The site considered here on the osmotically inducible protein OsmC from Streptococcus poses a problem of mixed chemistry. It consists mostly of loops, in which nonpolar side chains lie among charged groups and exposed backbone. A binder, here a nanobody, must displace water from this surface while finding partners for the polar groups it buries.

Target sequence: MLYSVTATNQEGIHGIVSLSSQKSFPTAHPLTTDEGFNPEELMATAWATCLNATIQALLESQKQARPSRVEVTCELHREATIGTGYYFQVNARASIQGFTLEEAESLVQQAHKRCPISKLIAQSQTISLQTVEWNT

Starting nanobody: EVQLVESGGGLVQPGGSLRLSCAASGFTLSENAPSWVRQAPGKGLEWVATITDIGGGTDYVDSVKGRFTISRDNAKKSLYLQMNSLRAEDTAVYYCAKDRIYTGDLDYRGQGTLVTVSS

A model of the two together, with the target as the first chain:
Amino acid sequence: MLYSVTATNQEGIHGIVSLSSQKSFPTAHPLTTDEGFNPEELMATAWATCLNATIQALLESQKQARPSRVEVTCELHREATIGTGYYFQVNARASIQGFTLEEAESLVQQAHKRCPISKLIAQSQTISLQTVEWNT
Amino acid sequence: EVQLVESGGGLVQPGGSLRLSCAASGFTLSENAPSWVRQAPGKGLEWVATITDIGGGTDYVDSVKGRFTISRDNAKKSLYLQMNSLRAEDTAVYYCAKDRIYTGDLDYRGQGTLVTVSS
């Protein structure tokens, strides 16, 4: 084991999350205007960060430094059966400046296979990843 | 106190349209969302649609997607369900409700309005 971090939440959706790395942040309900992060934002940011970091690492290893972008949308959906809760649909869009769509797709798929978040969620039927053209 | 009063039900032929209304008082969306649910004869409650204040988000059960539209008017404190391309399977008592986010439990439900889709 090379690195670990523990997050603690004792207050639920409104409160403070504390990390064993000595960071903390407030949380808030997604359907309010209160300040704080919600589970949707935390899920979206985790994958966007991990996948784009993996893309950048691959680009650097191939001496093809250039901008890349990963945009992750985490959608809150209701389960159809009353009382069974909600689920997330999590959709990623990745792009690489200066690559053709085919070149970008190839590198993005390599990154997806190596990205720890991608591996963690790979068996979910409610995720997607699409390679798209770069736009400014 | 939250009070919910549904209206707009009736008898309609397959392929027809109806617009349901819900007059709501005391509706807050801080951790609840206005929803429509229905109960067909001899069946349990089925969630139909939900709308949120922030971002105008909507969600629907698969069987009504593309046919039903949930909407709201904050000035009139009203919730609506536009039902198009009605089918016999849509026959039910329709209720508006406050839906607790994440758990999906209903906090409140009105008396309902009957929709009958029949030739």

Residues are numbered sequentially along each chain, not by an antibody scheme. All structures and binding changes are computed from predicted interfaces, not measured. Each mutant is made from and compared with the baseline, the best design so far.

## Thr50Glu

Thr50Glu, in the binder's CDR2, is predicted to impair binding severely. The threonine only grazes target Arg78, and with glutamate the model cannot place the binder reliably. A nearby arginine evidently does not guarantee a useful salt bridge. Arg78 already pairs with binder Asp99, so a second, longer acid may crowd that pair or bury an unsatisfied charge.

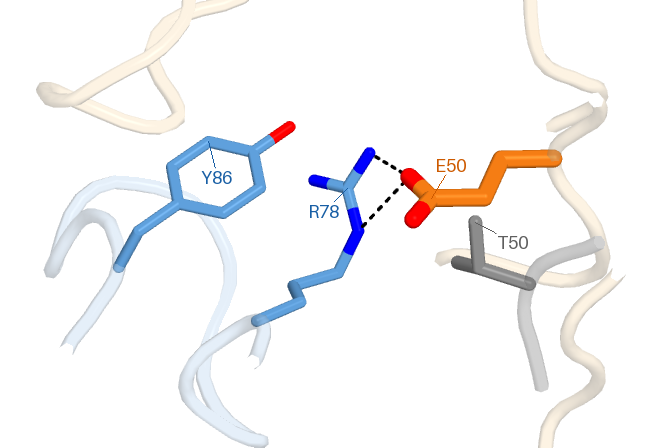
Thr50Glu, with the old side chain in gray, the new one in orange, and target Arg78 and Tyr86 in blue. Throughout, dashed lines are the polar contacts of just the one model drawn; some don't hold up in repeat predictions, and the text doesn't count them.

## Ser30Glu

Predicted binding is essentially unchanged by Ser30Glu in CDR1, and the baseline stays. Serine brushes target Leu31 and Thr32, whereas glutamate makes no lasting contact. The position appears peripheral enough to leave a charge in solvent.

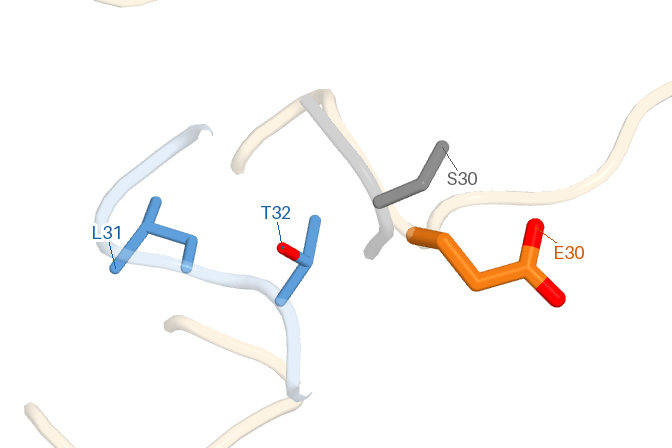
Ser30Glu beside target Leu31 and Thr32.

## Tyr102Gln

The CDR3 mutant Tyr102Gln is less likely to bind, by the model. Tyrosine lies against target Pro30, Pro39 and Leu76, hydrogen-bonds to Glu40, and pairs its backbone with that of Tyr86. The mutant has no dependable pose. Glutamine can form hydrogen bonds, but presumably cannot replace the ring's broad packing surface.

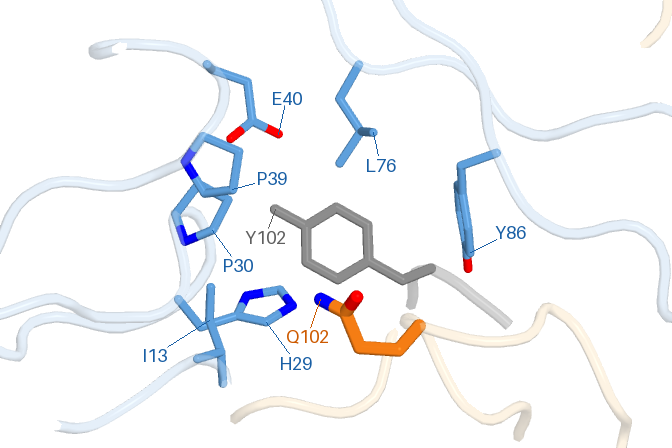
Tyr102Gln among target residues including Pro30, Pro39, Glu40 and Leu76.

## Tyr102Phe

The calculation also disfavors Tyr102Phe. Phenylalanine keeps the ring and lacks only the hydroxyl, yet its binding mode is uncertain. This suggests that packing alone is insufficient and that the hydrogen bond to target Glu40 contributes, a carboxylate being a good acceptor for a phenolic hydroxyl.

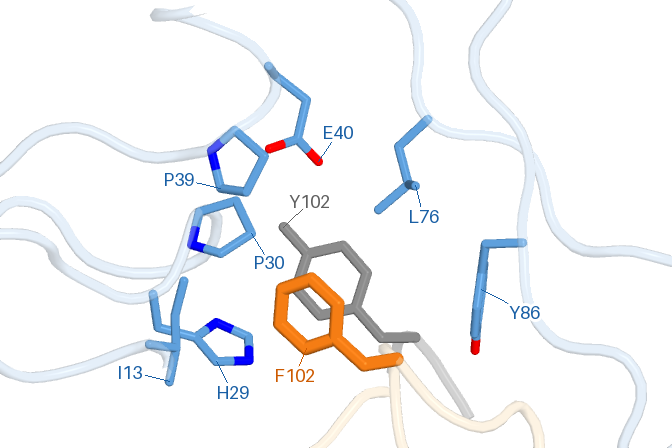
Tyr102Phe with target Pro39, Glu40, Tyr86 and their neighbors.

## Arg100His

Arg100His, in CDR3, is predicted to bind about as well as the baseline and is not carried forward. Both residues make only glancing contact with target Tyr86, so arginine's length and charge seem to add little.

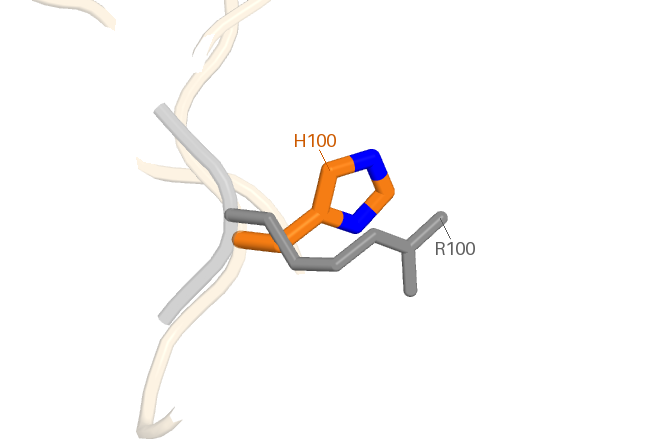
Arg100His, with no target residue near enough to be drawn.

## Asp105Arg

The calculation is indifferent to the CDR3 charge reversal Asp105Arg, and aspartate stays. A faint contact with target Gly83 disappears, as do the backbone hydrogen bonds from binder Thr103 and Gly104 to target Gly85 and Gly83. Meanwhile, binder Trp47 replaces Val37 against target Ile82, and binder Tyr102 gains packing with target His29. These changes may roughly cancel.

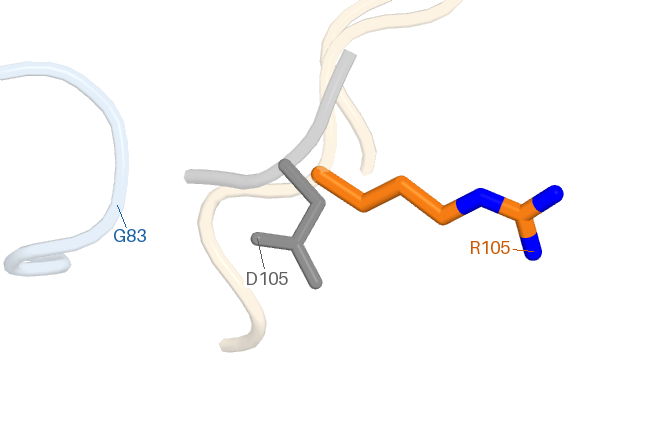
Asp105Arg beside target Gly83.

## Tyr102Met

With Tyr102Met, predicted binding is weaker. Methionine rests against target His29 but gives up tyrosine's packing with Pro30, Pro39 and Leu76 and its hydrogen bonds to Glu40 and Tyr86. A new hydrogen bond from the backbone of binder Ile101 to target Tyr86 apparently does not compensate. Together, the glutamine, phenylalanine and methionine mutants suggest that this position needs both ring and hydroxyl.

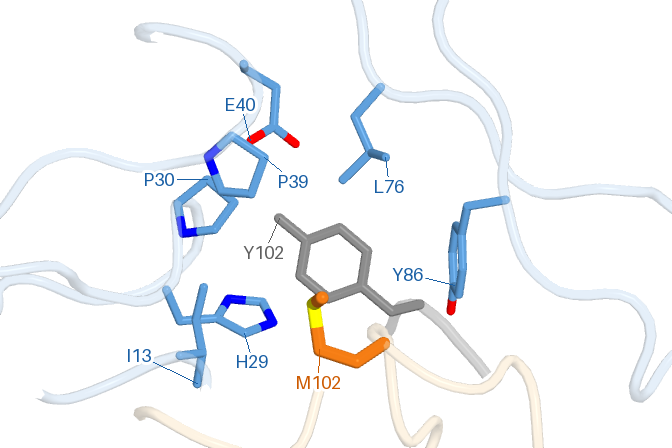
Tyr102Met among target residues including His29, Pro30, Pro39 and Glu40.

## Arg100Val

Arg100Val makes no appreciable difference to predicted binding and is not adopted. Valine, like arginine, merely skirts target Tyr86. That charged, aromatic and small branched residues fare alike implies that this side chain has little role at the interface.

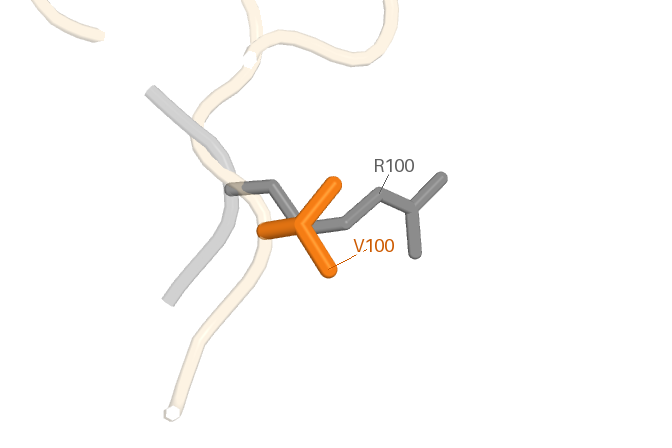
Arg100Val, with no target residue within drawing range.

## Ile101Asn

The CDR3 mutation Ile101Asn is strongly disfavored by the calculation. Isoleucine nestles against target His29, Leu31 and Tyr86, while the mutant yields no trustworthy complex. An amide on this largely nonpolar patch would probably shed water without gaining adequate hydrogen bonds in return.

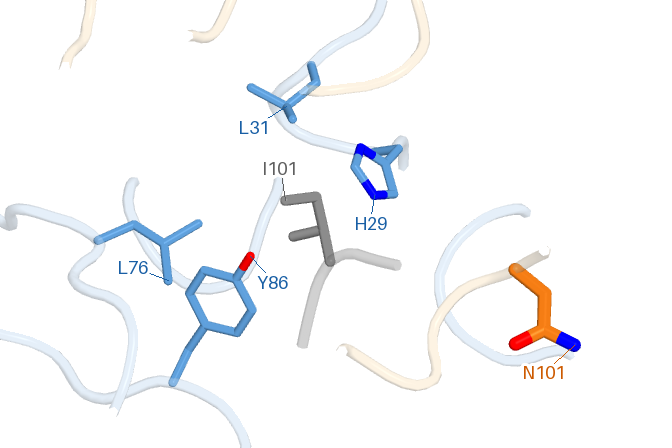
Ile101Asn laid onto the baseline pose, with target His29, Leu31, Leu76 and Tyr86.

## Ile101Ala

Ile101Ala is predicted to bind worse than the baseline. No reliable pose emerges, but a methyl group is unlikely to span target His29, Leu31 and Tyr86 as isoleucine does. The penalty is smaller than for asparagine, suggesting that lost bulk is one cost and added polarity another.

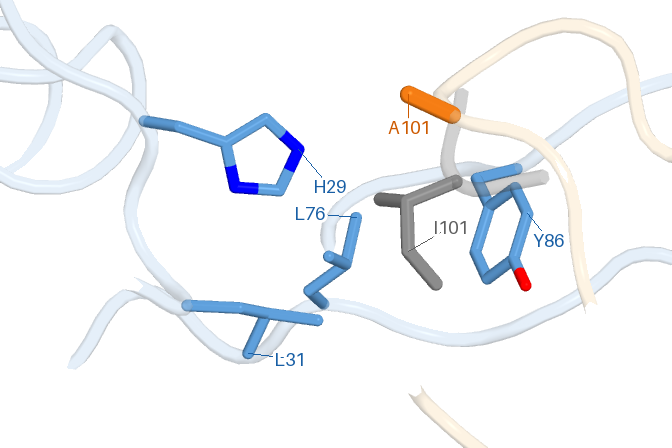
Ile101Ala superimposed on the baseline pose, near target His29, Leu31, Leu76 and Tyr86.

## Ile101Leu

Ile101Leu is predicted to improve binding and becomes the new baseline. Leucine keeps the contact with target His29 and reaches Ile13 and Pro30 in place of Leu31 and Tyr86. Because the isomers share their size and nonpolar character, the gain probably comes from shape: branching one carbon farther from the backbone may fit these target loops better.

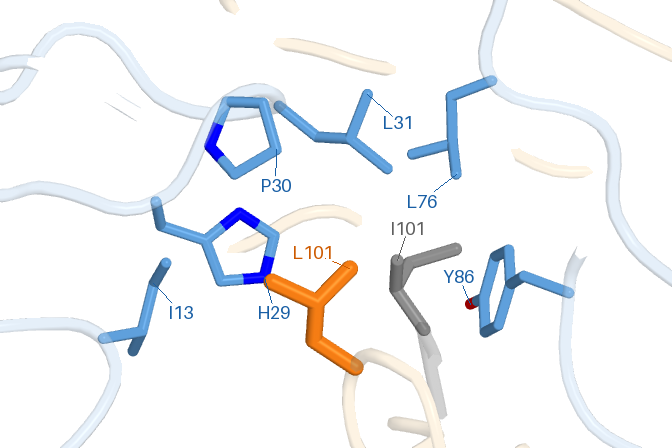
Ile101Leu with target Ile13, His29, Pro30, Leu31, Leu76 and Tyr86.

## Asp105Pro

Added to the Leu101 baseline, Asp105Pro weakens predicted binding. Proline loses the marginal contact with target Gly83. Although binder Glu31 gains contacts with target His14 and His29, binder Asp99 no longer packs against target Arg78, nor Leu101 against target Ile13 and Pro30. Since arginine is tolerated here in the earlier baseline, the likely cause is proline's constraint on the CDR3 backbone rather than the loss of negative charge.

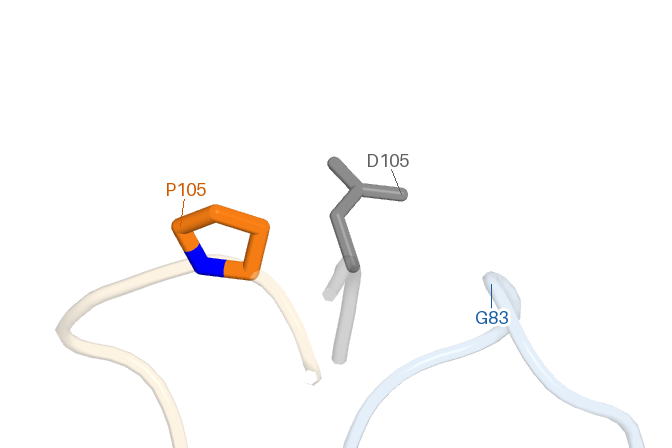
Asp105Pro next to target Gly83.

## Leu101Thr

By the model, Leu101Thr is far less likely to bind. Leucine's packing with target Ile13, His29 and Pro30 gives way to a complex that cannot be predicted with confidence. Threonine is shorter and polar, so the result reinforces the inference that this patch favors a sizeable hydrocarbon.

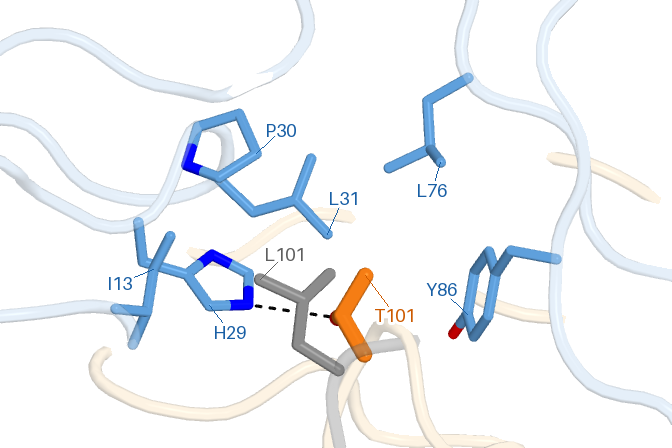
Leu101Thr among target residues including Ile13, His29 and Pro30.

## Leu106Tyr

Leu106Tyr, in CDR3, is predicted to impair binding. Tyrosine retains leucine's contact with target Ile82 and adds a hydrogen bond to target Arg78, which also gains a salt bridge with binder Asp59. However, binder Trp47 loses its packing and backbone hydrogen bond with target Ala80, and binder Asp99 loses its packing with Arg78. The larger ring may rearrange its neighbors at a cost that the new contacts do not repay.

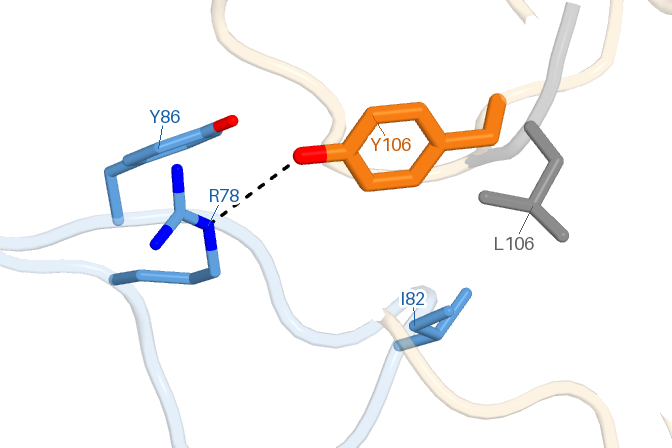
Leu106Tyr with target Arg78, Ile82 and Tyr86.

## Leu29Phe

The calculation favors Leu29Phe in CDR1, and the mutation joins the baseline. Neither side chain makes a persistent contact with the target. The changes appear in CDR2, where Asp53 gains hydrogen bonds to target Thr33 and Ile54 leaves target Thr32, and in the framework, where Leu45 gains a backbone hydrogen bond with target Ile82. Phenylalanine may reposition the loops by repacking the nanobody, although the contacts do not establish a mechanism.

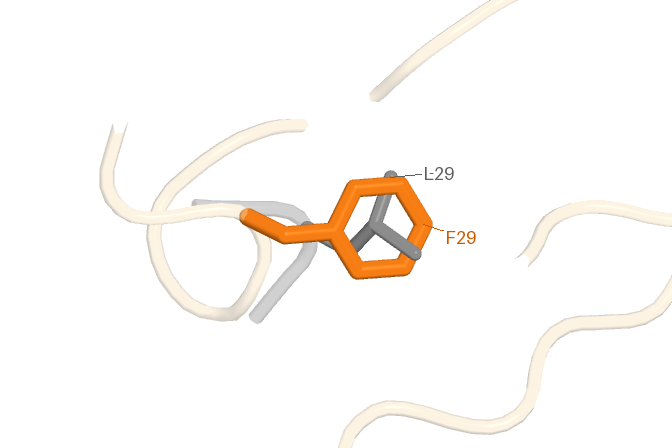
Leu29Phe, with no target residue close enough to show.

## What the target favors

The best design, Leu29Phe/Ile101Leu, is predicted to bind far better than the starting nanobody, and its interface is modelled with moderate confidence.

Final sequence: EVQLVESGGGLVQPGGSLRLSCAASGFTFSENAPSWVRQAPGKGLEWVATITDIGGGTDYVDSVKGRFTISRDNAKKSLYLQMNSLRAEDTAVYYCAKDRLYTGDLDYRGQGTLVTVSS

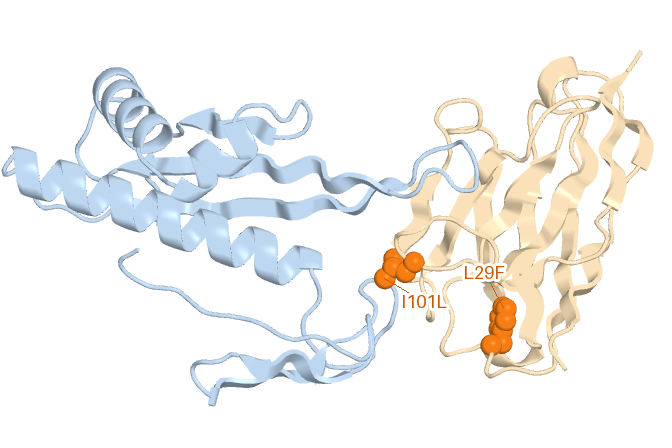
The final complex, with OsmC in pale blue, the binder in pale orange, and the Leu29Phe/Ile101Leu side chains as orange spheres.

In the predictions, CDR3 carries much of the interface. Binder position 101 favors a bulky aliphatic residue, best leucine, which in the final complex meets target Ile13, His29, Pro30 and Tyr86. Position 102 favors tyrosine, now packed against target Pro39 and Phe88 and hydrogen-bonded to Glu40. At position 106, leucine is preferred to tyrosine and joins framework Val37 and Leu45 around target Ile82. Phenylalanine at position 29 seems to help indirectly.

Other modelled contacts are untested by mutation. Binder Asp99 and Trp47 engage target Arg78, the backbone of binder Thr103 and Gly104 pairs with target Gly85 and Gly83, and CDR2 covers the target loop from Leu31 to Thr33.

Binder positions 30 and 100 tolerate the substitutions tried, and 105 accepts arginine. The predictions argue against small or polar residues at 101, loss of the ring or hydroxyl at 102, proline at 105 and glutamate at 50.